A protein surface that mixes acidic and basic side chains with tyrosines poses an awkward problem: a binder must compensate each charge it takes out of water while also fitting against the rings. The site studied here, on an ArsR family transcriptional regulator from Thermoprotei, was such a surface, and the binder was a nanobody. Nothing here was measured; every structure and every effect on binding is a prediction.

Target sequence: MSVLLTSRGRYKILKVIYDYGEVNISRIARETGLNYSYVRKYLNELKSAGIVNERIFGRAKMYSINYTSSKALLVRDLLKVLDEVES

Starting nanobody: QVQLAETGGGLVQPGGARTLSCAASESVSSMSFIGWYRQAPGKPRELVAEIHGGGNILYGDSLKGRFTISRDNAANTVNLQMNNLAPEDTALYYCNARARSGRRFHDYWGQGTQVTVSS

Co-folded model of the target and the binder:
Amino acid sequence: MSVLLTSRGRYKILKVIYDYGEVNISRIARETGLNYSYVRKYLNELKSAGIVNERIFGRAKMYSINYTSSKALLVRDLLKVLDEVES
Amino acid sequence: QVQLAETGGGLVQPGGARTLSCAASESVSSMSFIGWYRQAPGKPRELVAEIHGGGNILYGDSLKGRFTISRDNAANTVNLQMNNLAPEDTALYYCNARARSGRRFHDYWGQGTQVTVSS
């Protein structure tokens, strides 16, 4: 868990996915301001860890939180707490 | 802006039952998810149960099958049936919903309703 959120960049990616529900990599990169290659690499890590689901529409890859994963639910709860602190 | 109002809290004897209800200002069937969290004094807030838009239901690990969540689209409520209540179930119970506002989803919380289990 803490490794997945060890940087502001990684947090930003997760928050964009959570805020949009389901979102492609181009939107994630635009909203976070992060390098596309960095975003792609971290999304692959999140997918491998079972935190996000990847769904393919033709050439587009869409990402969403994997609510069937206990790890993903912990990430979601952390995001809720962080949003409350920011408010 | 989604407004959530909890009802049904109060004092309950051990082994008793209680139904909590969450009334929403927007359609509960349109939520990404809607459900219940609880927080006991000195403890972190924890998931009790939630219903996702596709109908899937998630329960928190600590409930041992004693709680059932349901959605009533006609009344526009989400209800939590709690059975065989014990002192460890004493907590402030919050309704929580994730709903779209514009292009993004947002979390909305009720004020909470207290459930107190005592002998």

Numbering is sequential along each chain, with no antibody scheme applied. At the start, the binder's CDR3 lay along target Y18, D19, Y20 and G21, and its D107 reached target K80. F33 in CDR1 packed against target Y67, R76 and K80, while CDR2 met Y67, L73 and R76. From the framework, Y37 hydrogen-bonded to target R76 and D77, and R45 paired with target E84.

Trial 1 set D107S against the starting design, and its predicted binding was inferior. The CDR3 aspartate had hydrogen-bonded to target Y18 and formed a salt bridge with K80, whereas serine only grazed target D83 and S87. The binder shifted, gaining some contacts but losing those of Y37 with D77 and R45 with E84. The aspartate's partners apparently outweighed its closeness to the like-charged D83.

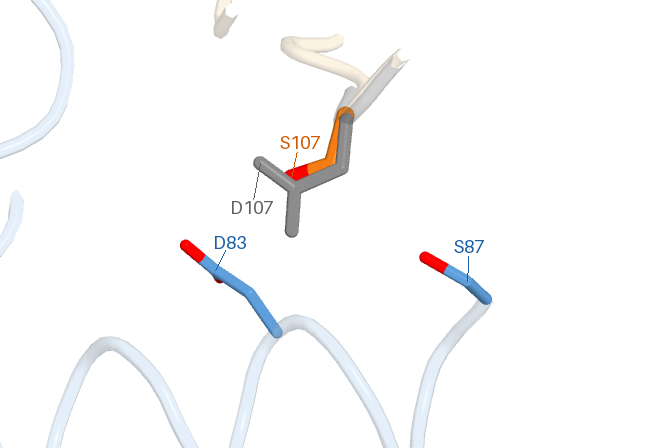
D107S near target D83 and S87, with the old binder laid onto the new pose; in close-ups the old side chain is gray, the new one orange and target residues blue. Dashes in these pictures mark polar contacts in a single prediction; the text goes by what most predictions agree on, which may be fewer bonds.

With R98K introduced into CDR3 in trial 2, predicted affinity fell sharply. Lysine kept the salt bridge to target D19 and added one to D83, but lost arginine's hydrogen bond to the Y18 backbone, and the binder moved. Positive charge alone seemed insufficient.

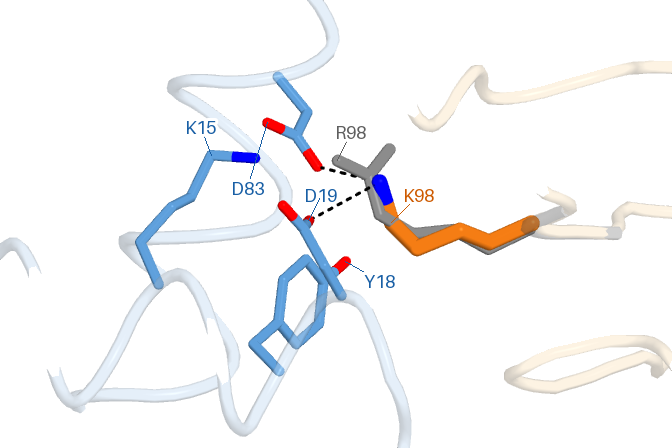
R98K with target K15, Y18, D19 and D83, the old binder laid onto the new pose.

Edited by G53S/R104Y in trial 3, the binder was expected to bind more strongly, and it became the best design so far. Position 53 in CDR2 had no stable target contact before or after. In CDR3, tyrosine gave up arginine's salt bridges to target D19 and E31 but still packed against D19 and Y20. A ring may suit that patch, although neither edit could be credited alone.

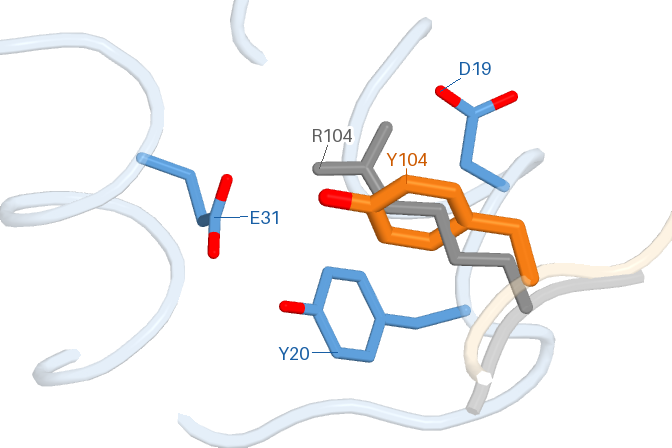
R104Y with target D19, Y20 and E31.

Trial 4 compared E50Q with this new best design, and its modelled binding was far inferior. The CDR2 glutamate had formed a salt bridge with target R76. Glutamine is similar in size but neutral, and the variant could not be placed reliably on the target, suggesting that the charge mattered.

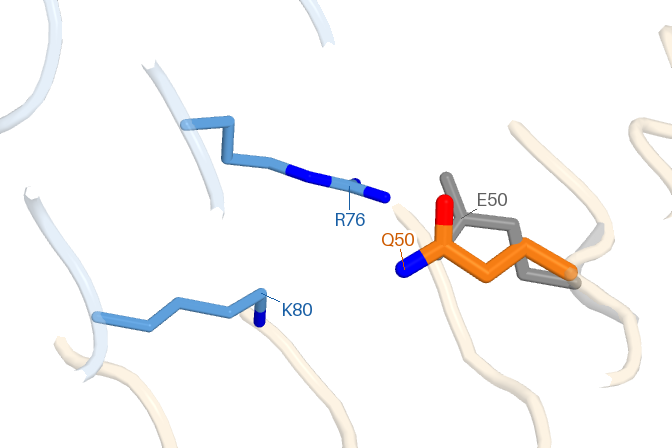
E50Q with target R76 and K80, the variant laid onto the earlier design's pose.

With R98L in trial 5, computed affinity dropped steeply, and no dependable binding arrangement emerged. Leucine could supply neither the salt bridge to target D19 nor the hydrogen bond to the Y18 backbone.

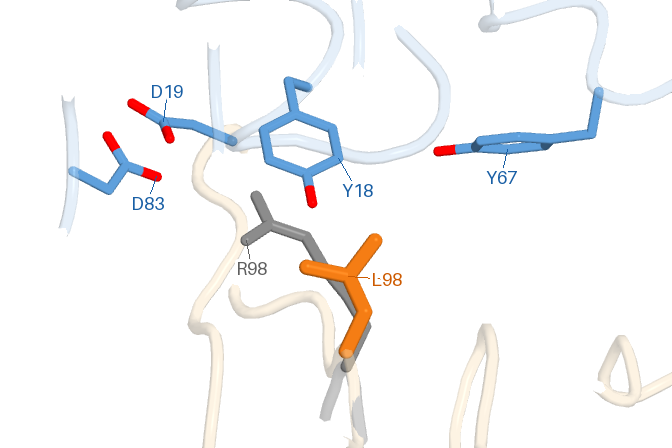
R98L with target Y18, D19, Y67 and D83, the variant laid onto the earlier design's pose.

Given E50D in trial 6, the binder was predicted to bind much less strongly, again without a trustworthy pose. Aspartate keeps the charge but is one methylene shorter. Taken with E50Q, this implied that pairing with target R76 needed both glutamate's charge and its reach.

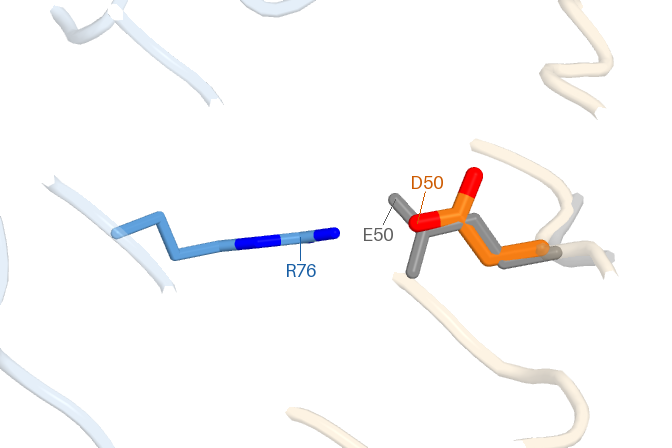
E50D with target R76, the variant laid onto the earlier design's pose.

In trial 7, the L58F variant was modelled as inferior in binding to the best design so far. The CDR2 leucine had rested on target L73; phenylalanine touched Y67 and T68 as well, and binder Y37 gained packing against D77. These added contacts did not explain the decline, though the ring may have been too bulky.

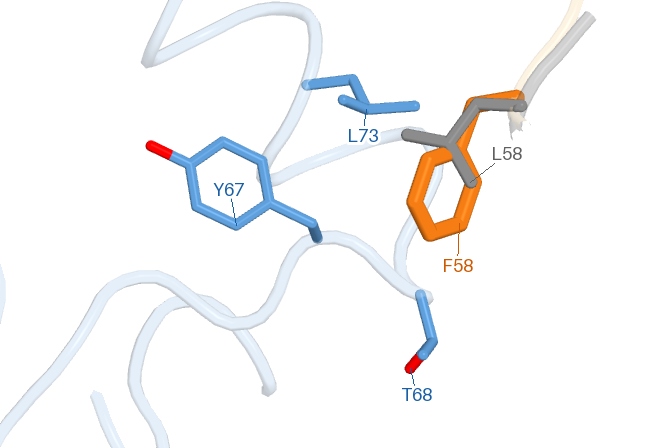
L58F with target Y67, T68 and L73.

With H52I in CDR2 in trial 8, predicted affinity fell a long way. Isoleucine packed against target Y67 as histidine had, and binder R100 gained a hydrogen bond to the Y20 backbone. However, binder Y37 lost its hydrogen bonds to R76 and D77, and F33 came away from K80. A branched side chain in place of a flat ring may have unsettled these neighbours.

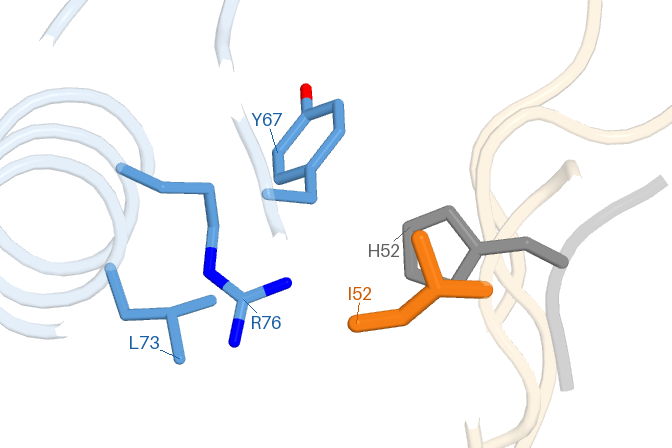
H52I with target Y67, L73 and R76.

Edited by R98N in trial 9, the binder was expected to bind far less strongly, and its placement was uncertain. Asparagine can donate hydrogen bonds, but it is neutral and was probably too short to replace arginine at target Y18 and D19.

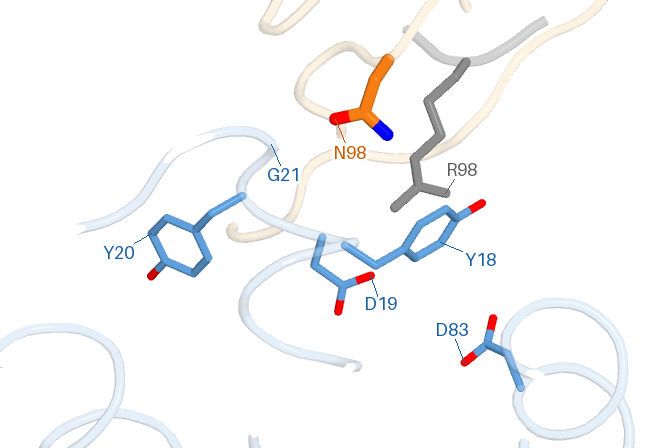
R98N with target Y18, D19, Y20, G21 and D83.

Trial 10 set Y104N against the best design so far, and its computed binding was much poorer. Tyrosine had lain against target D19 and Y20, while asparagine held no lasting contact. The binder shifted, with F33 leaving target Y67, R76 and K80 for Y18. A large side chain at 104 seemed to help hold the whole binder in register.

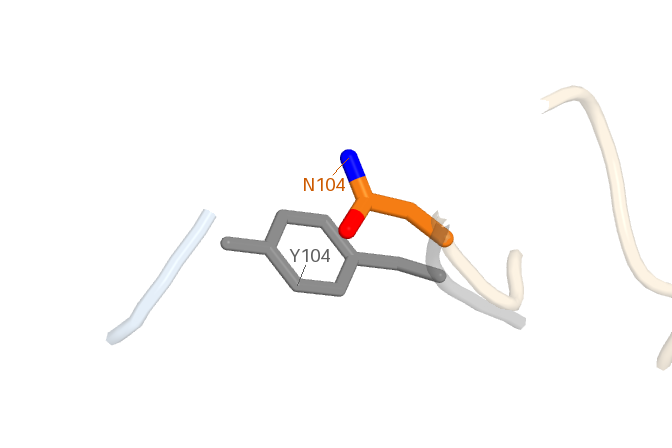
Y104N, with the old binder laid onto the new pose and no target residue close enough to be drawn.

With R100Q in CDR3 in trial 11, modelled affinity fell heavily. Arginine and glutamine both merely brushed target Y20, yet the binder slid and F33 changed partners as in the previous trial. The direct contacts at 100 did not account for this; the arginine may have supported the loop's shape.

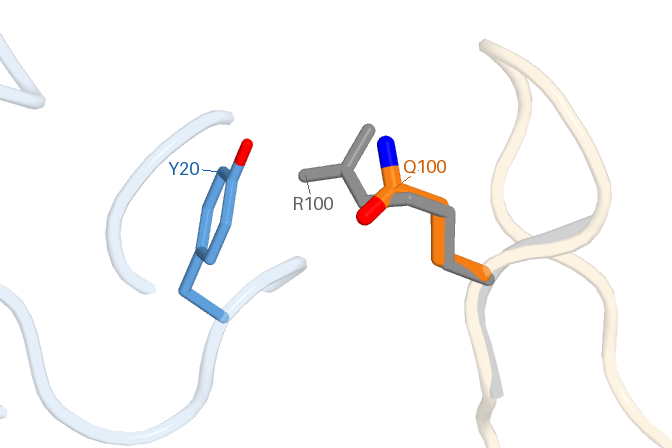
R100Q with target Y20, the old binder laid onto the new pose.

Carrying F105L in trial 12, the binder was predicted to bind more strongly, and it became the best design so far. Leucine preserved this CDR3 position's main-chain hydrogen bond with the backbone of target D19 and its packing on Y20, while giving up G21. Binder R100 now hydrogen-bonded to the Y20 backbone, so the smaller side chain may have let the loop settle closer.

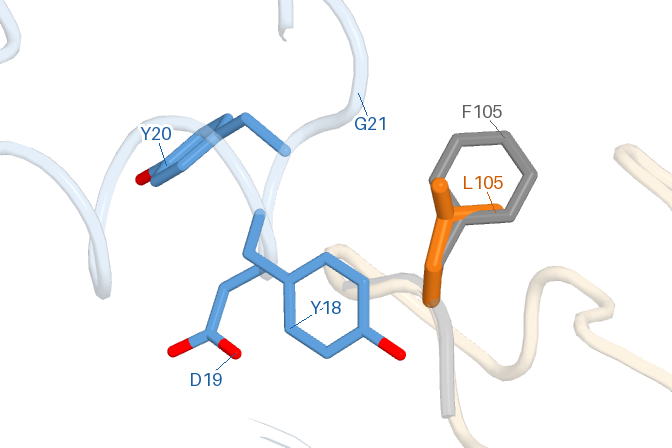
F105L with target Y18, D19, Y20 and G21.

In trial 13, R98Y/L105P was compared with that design, and its predicted binding was far inferior, with no credible pose. Tyrosine removed the charge facing target D19, and proline lacks the amide hydrogen that main-chain pairing with D19 might require. Either could have been responsible.

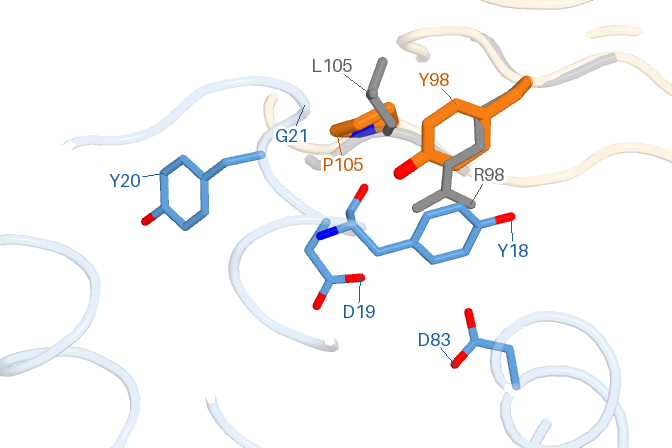
R98Y/L105P with target Y18, D19, Y20, G21 and D83, the variant laid onto the earlier design's pose.

With D107Y in trial 14, computed affinity dropped greatly, and the complex could not be modelled with confidence. Like serine, tyrosine could not form the salt bridge to target K80, and its bulk may also have crowded Y18.

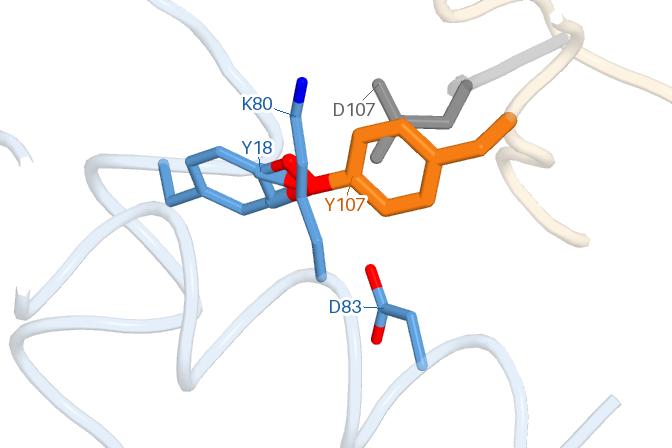
D107Y with target Y18, K80 and D83.

Edited by L58A in trial 15, the binder was expected to bind more strongly, and it became the best design so far. Leucine had been touching target Y67 and L73, and alanine kept only L73. The framework gained contacts, however: L47 packed against target L73, Y37 packed against D77, and D61 hydrogen-bonded to S70. Binder D107 also no longer sat close to D83. Read alongside L58F, this suggested that less bulk at 58 let this face seat better.

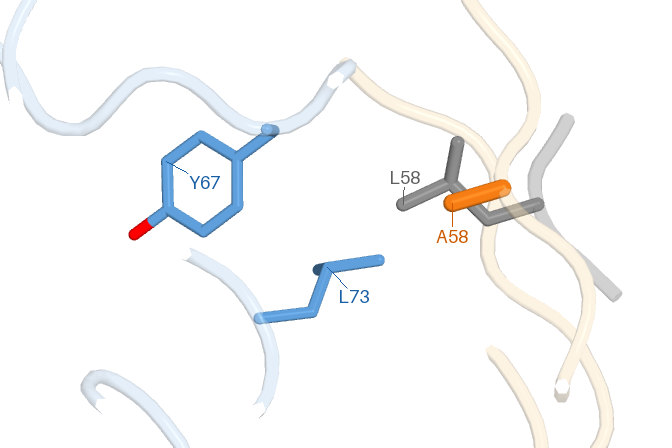
L58A with target Y67 and L73.

Trial 16 set R103V/Y104H against the best design so far, and its modelled binding was far weaker. In CDR3, R103 had packed against target Y20, and Y104 against D19 and Y20. Neither shorter replacement kept a stable contact, and their separate effects could not be told apart.

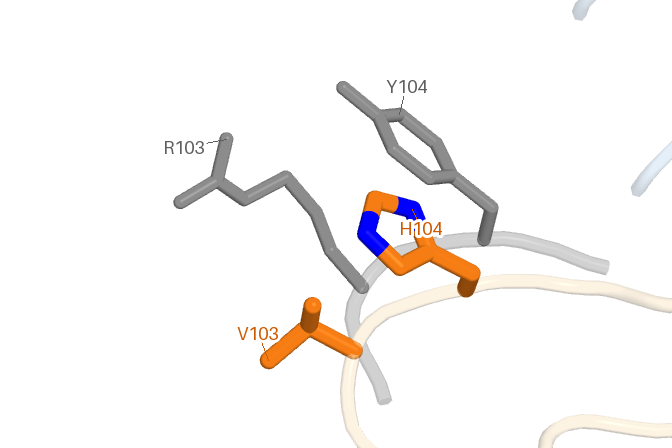
R103V/Y104H, with the old binder laid onto the new pose and no target residue close enough to be drawn.

With H52P in trial 17, predicted affinity fell sharply, and no reliable pose was found. Proline removed the ring that had lain against target Y67 and may also have distorted the CDR2 backbone.

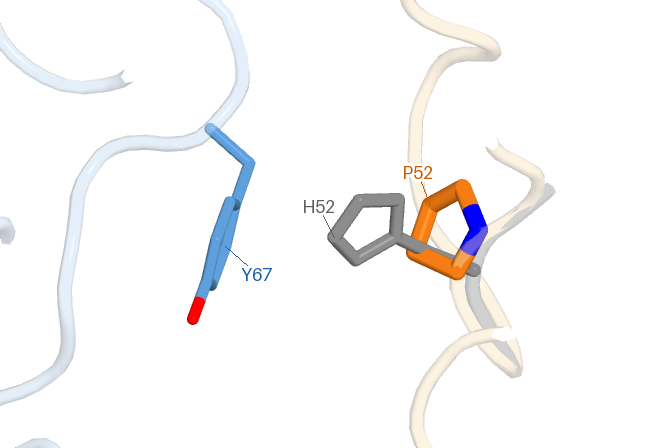
H52P with target Y67, the variant laid onto the earlier design's pose.

The best design overall came from trial 15 and carried G53S/L58A/R104Y/F105L. It was predicted to bind far better than the start, with a confidently modelled interface.

Final nanobody: QVQLAETGGGLVQPGGARTLSCAASESVSSMSFIGWYRQAPGKPRELVAEIHSGGNIAYGDSLKGRFTISRDNAANTVNLQMNNLAPEDTALYYCNARARSGRYLHDYWGQGTQVTVSS

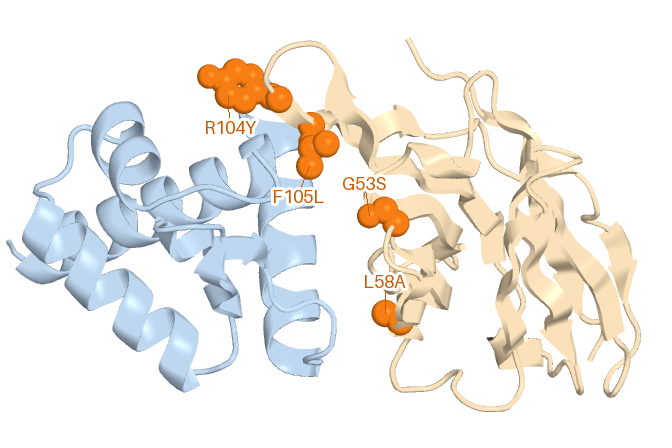
The whole final complex, with the target pale blue, the binder pale orange and side chains that differ from the start as orange spheres.

For this target, the predictions favored charged side chains with the right geometry: binder R98 against target D19 and the Y18 backbone, E50 reaching R76, and D107 between Y18 and K80. They favored histidine at binder position 52 against target Y67, with F33, Y37 and R45 supporting the interface along R76, D77, K80 and E84. Around target D19 and Y20, they favored a large side chain such as tyrosine at binder position 104, leucine at 105 with its backbone free to pair, and arginine retained at 100. Beside target L73, they favored a small residue at binder position 58.

The changes to avoid, by the same predictions, were neutralizing or shortening those charged anchors, even conservatively, adding bulk at 58, shrinking 104, and putting isoleucine or proline at 52. Extra contacts at the edited residue were a poor guide, and the favored designs kept the surrounding interface in place.